User: The target is a DUF2141 domain-containing protein from Spirosoma, possibly just one domain of it.

Its sequence is: MKKQFAFPALAFLLVTGSVYAQQTISVTVKTPPTKSGTIHAALCNKADDFLTQTFKEVTAKATPDGNTVLTFSGIPKGEYAVRLYQDVNGDGVANTGMFGMPKEPFGFSNNPSVSFGPPSFQKAKFAVGDAPVALVVRLINVN

The starting design is a 63-residue minibinder: SDNSPATKKRRDMFLINMYTHLIKKNQRMLKAAKGDSKMSAMHRRLIKEYKKELKEAQERYAQ

What is the site like?

Model: The target's strands supply His40, Glu57, Tyr85, Phe106 and Phe108, flanked by loops that include Leu51 to Thr54 and Val114 to Pro118. The binder lays its first helix across this surface, and its second helix meets the loop around Phe116. Every structure and binding effect here comes from computed predictions, not from measurement.

User: Each variant is compared with the template, the best design up to that point. What does the swap N26I do to the starting binder?

Model: Predicted affinity decreases. Asn26, in the first helix, hydrogen bonds to the target backbone at Ser115 and Phe116. Isoleucine still touches Phe116, but its side chain cannot make those bonds, which probably accounts for the loss.

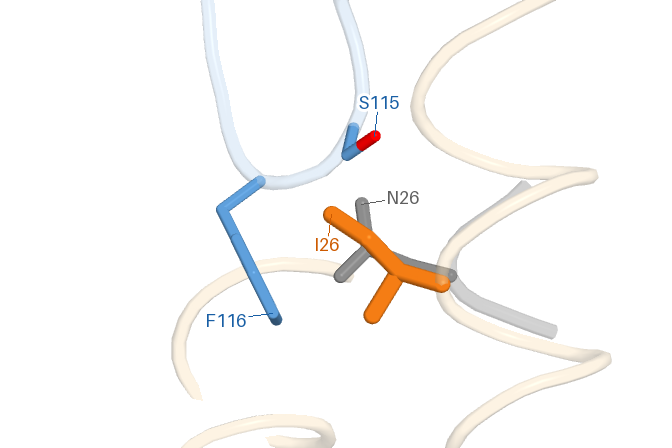
N26I beside target Ser115 and Phe116, with the old side chain gray, the new one orange and target residues blue. Throughout, dashed lines are the polar contacts of just the one model drawn; some don't hold up in repeat predictions, and the text doesn't count them.

User: What about L22N, a turn earlier?

Model: This is a much poorer predicted binder, with no reliable placement on the target. Leu22 rests against the target's Val114, Gly117 and Pro118, a nonpolar patch that likely offers an amide little in return for shedding its water.

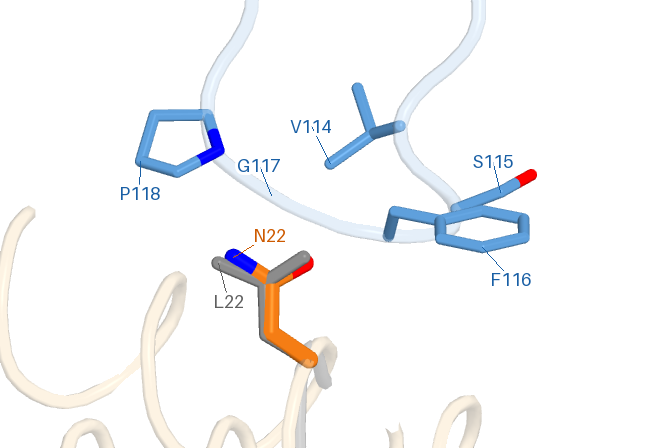
L22N laid onto the template's pose, by target Val114 to Pro118.

User: And N17D?

Model: Predicted affinity decreases sharply, and the binding pose becomes uncertain. The first helix's Asn17 contacts target Glu104 and Phe106 and hydrogen bonds to the Glu104 backbone. Aspartate has a similar shape, but it cannot donate a hydrogen bond and would put a negative charge near the glutamate. Either could matter.

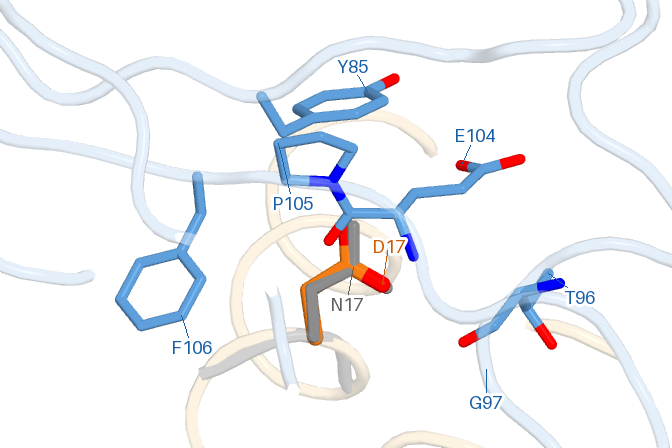
N17D laid onto the template's pose, near target Tyr85, Glu104 and Phe106.

User: How does M29D fare?

Model: It is a poorer predicted binder. Met29, late in the first helix, lies against target Ser115 and Phe116, whereas aspartate keeps no consistent contact. The binder's His21 and Asn26 also lose their bonds to the Val114 and Ser115 backbone, suggesting that methionine helps seat this loop.

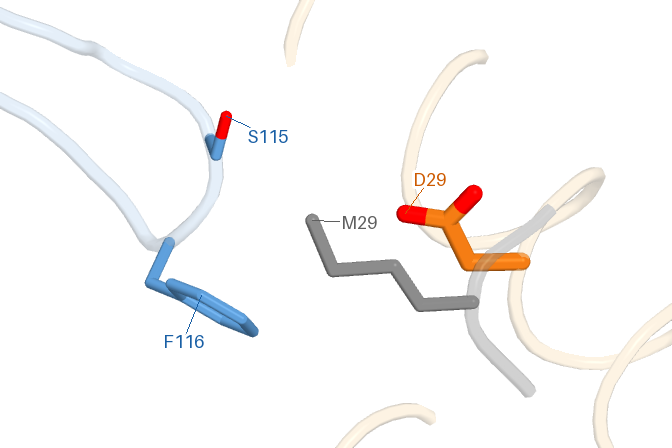
M29D with target Ser115 and Phe116.

User: What happens with F14N?

Model: There is a large decrease in predicted affinity, and no dependable complex emerges. Phe14 reaches from the first helix onto the target's strands, among Arg83, Leu84, Tyr85, Phe106 and Phe108. A small polar side chain presumably cannot replace a ring in such aromatic surroundings.

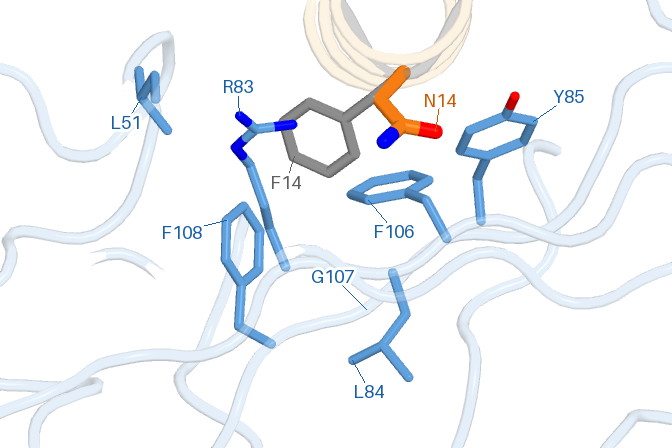
F14N laid onto the template's pose, among target Arg83, Tyr85, Phe106 and Phe108.

User: What about Y50W, in the second helix?

Model: Predicted affinity increases, and this variant becomes the template. Like tyrosine, tryptophan hydrogen bonds to the target's Phe116 backbone and lies along Phe116, Gly117 and Pro118. Elsewhere, binder Leu22 gains contact with Ser115 while binder Thr20 loses Lys103. The larger ring may cover the loop better, though its unchanged partners leave the reason open.

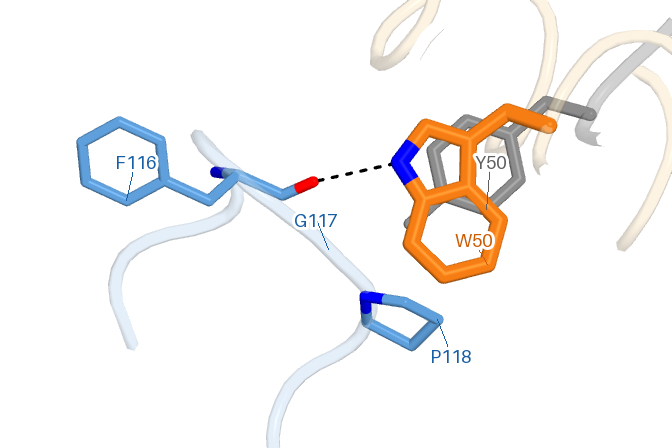
Y50W against target Phe116, Gly117 and Pro118.

User: With Trp50 in place, what does N26D do?

Model: It makes a far poorer predicted binder. In this template Asn26 bonds to the target's Ser115 backbone, while aspartate holds no lasting contact. The binder's Asn17 and His21 lose their backbone bonds too. Neither isoleucine nor aspartate has a side-chain hydrogen bond donor, so that seems to be what this position needs.

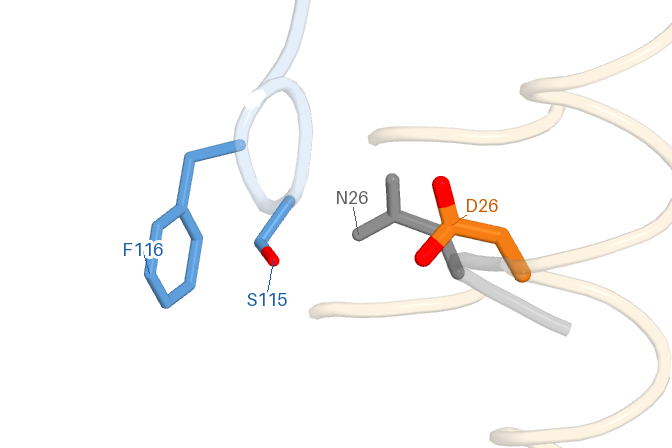
N26D next to target Ser115 and Phe116.

User: And L46F?

Model: The variant's predicted affinity decreases. Leu46, in the second helix, sits against target Phe116, which phenylalanine only grazes. The binder's Trp50 also loses its bond to the Phe116 backbone. The rigid ring probably fits this space less well than leucine.

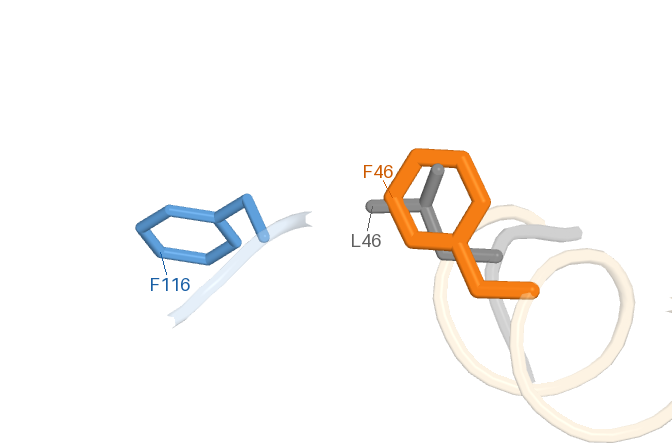
L46F with target Phe116.

User: What does D2L do?

Model: Predicted affinity is essentially unchanged, so the template stays. Asp2, in the binder's N-terminal loop, just brushes target Thr54. Leucine contacts both Thr54 and Phe55, but extra contact at this edge seems to count for little.

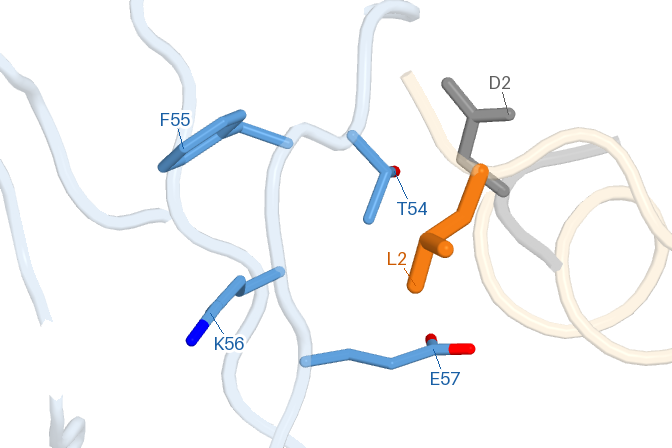
D2L near target Thr54, Phe55, Lys56 and Glu57.

User: How about F14A?

Model: This variant is a much poorer predicted binder and has no trustworthy pose. Alanine is nonpolar and favors helices, yet is too short to fill the space among the target's Tyr85, Phe106 and Phe108. Taken with F14N, this suggests that the bulk of the ring matters.

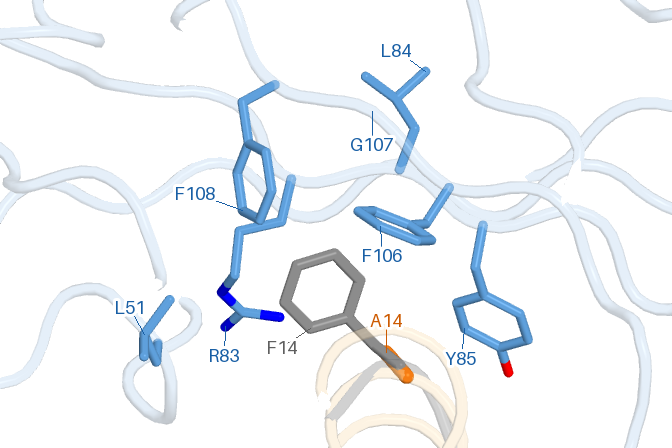
F14A laid onto the template's pose, among target Leu51, Tyr85, Phe106 and Phe108.

User: What follows from H43D?

Model: A steep decrease in predicted affinity. His43, in the second helix, touches target Phe116, and aspartate does not maintain that contact. Binder His21 also lets go of Val114, and Thr20 of Val142. A short, charged side chain is likely a poor neighbor for the phenyl ring.

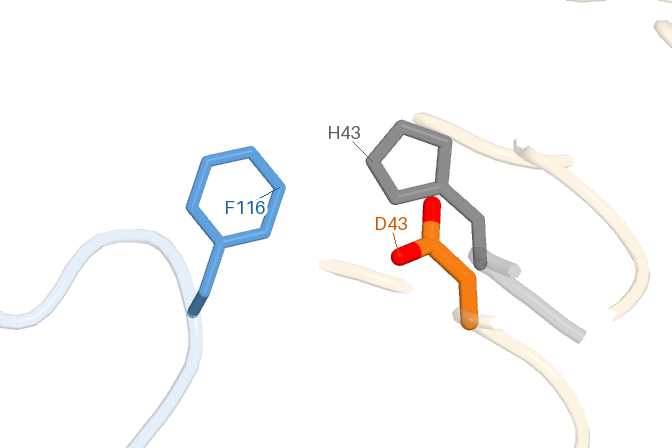
H43D beside target Phe116.

User: And R10Q?

Model: Predicted affinity decreases greatly. Arg10, early in the first helix, lies against target His40 and Tyr85 and forms a salt bridge with Glu57. Glutamine keeps the first two neighbors and even hydrogen bonds to His40, but the salt bridge is gone, as is binder His21's hold on Val114. The charge pair appears to be worth more than the new bond.

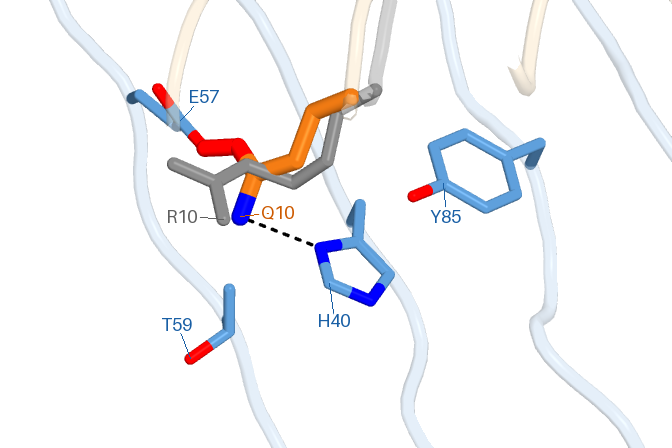
R10Q among target His40, Glu57, Thr59 and Tyr85.

User: How does M18F compare?

Model: It is a far poorer predicted binder. Met18, midway along the first helix, nestles among target Leu51, Phe106, Phe108 and Pro118. Phenylalanine retains these and adds Val114, but binder His21 loses Val114 and Thr7 loses Thr54. The ring may shift the helix where flexible methionine adapts, so touching more residues need not mean a better fit.

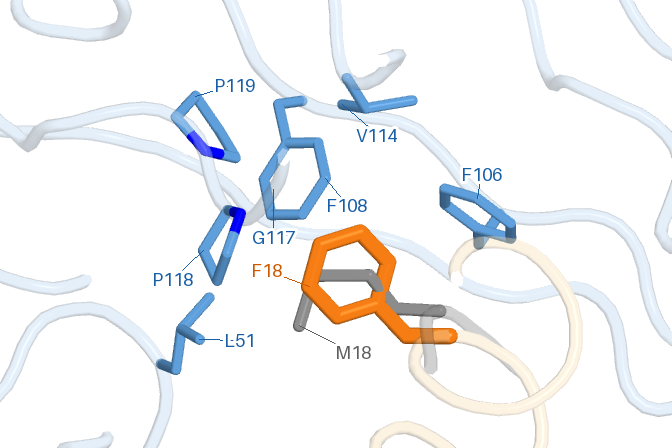
M18F among target Leu51, Phe106, Phe108, Val114 and Pro118.

User: What about D2E?

Model: Predicted affinity stays about level, and the swap is not kept. Glutamate reaches target Thr54 more fully than aspartate does. With leucine also making little difference, the position seems indifferent to charge.

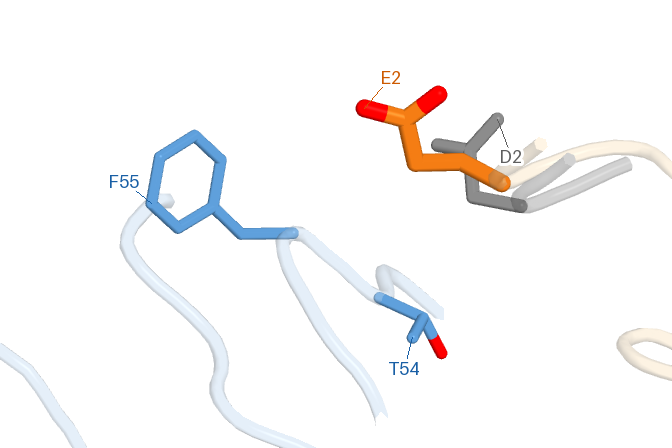
D2E by target Thr54 and Phe55.

User: And H43W?

Model: The result is a poorer predicted binder, though by less than with aspartate. Tryptophan preserves the contact with target Phe116, but the binder's Asn17 and His21 lose their bonds to the Glu104 and Val114 backbone. Keeping a ring here may help, while a larger one may nudge the binder out of position.

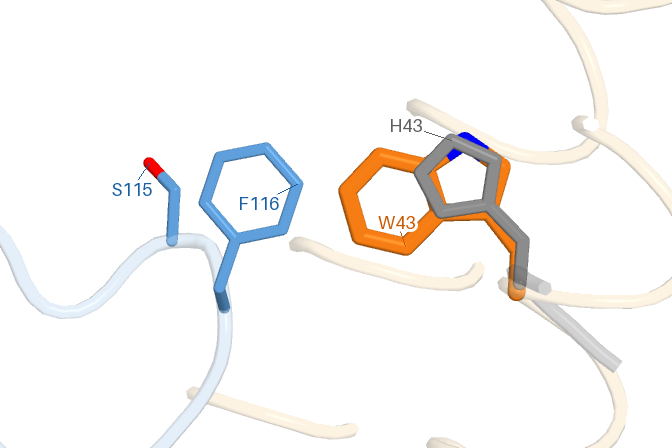
H43W alongside target Ser115 and Phe116.

User: What does K24L do?

Model: It gives a better predicted binder and becomes the template. Lys24, in the first helix, touches the target's C-terminal Asn143 and hydrogen bonds to its backbone. Leucine keeps only the contact, so the interactions alone do not explain the gain. In the starting design Lys24 lay near target Lys103, and removing that like charge may help.

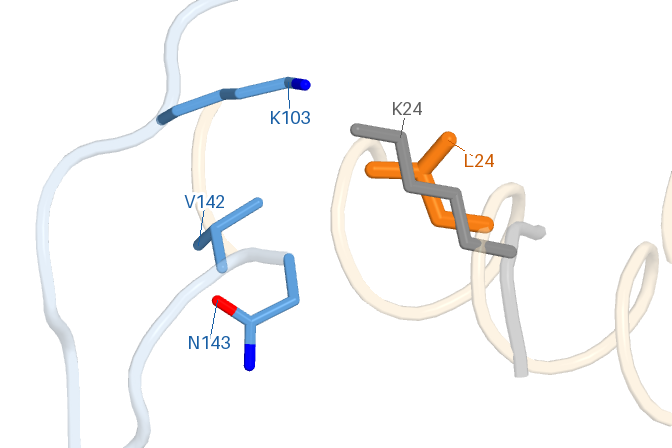
K24L near target Lys103, Val142 and Asn143.

User: Which design comes out best overall?

Model: The one carrying K24L/Y50W, a far better predicted binder than the start, with a confidently modelled interface.

Its sequence is: SDNSPATKKRRDMFLINMYTHLILKNQRMLKAAKGDSKMSAMHRRLIKEWKKELKEAQERYAQ

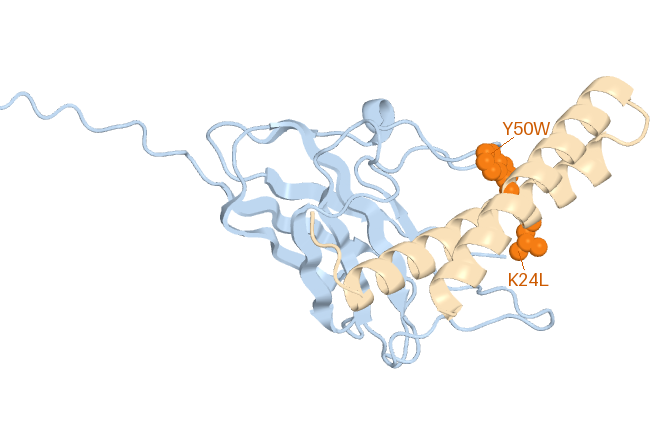
The final complex, with the target pale blue, the binder pale orange and the side chains changed by K24L/Y50W as orange spheres.

User: So what does this target want from a binder?

Model: The predictions favor a hydrophobic center on the first helix: a large ring at Phe14 over the target's aromatic strands, flexible Met18 beside it, and Leu22 against the loop from Val114 to Pro118. Around the target's Phe116 they favor the binder's Met29, His43, Leu46 and Trp50.

They also favor specific polar partners: Arg10 for target Glu57, and Asn17 and Asn26 for exposed target backbone. Binder His21 was never swapped, but its bond to Val114 disappears in several poorer predicted binders, so it looks worth preserving. At the edges, leucine is preferred to lysine at position 24, and position 2 is tolerant.

The changes to avoid are aspartate at 17, 26, 29 or 43, small or polar replacements for Phe14, a polar one for Leu22, and loss of the charge at 10 or the amide at 26. Added bulk is favored at position 50, but not as the rings tried at 18, 43 and 46.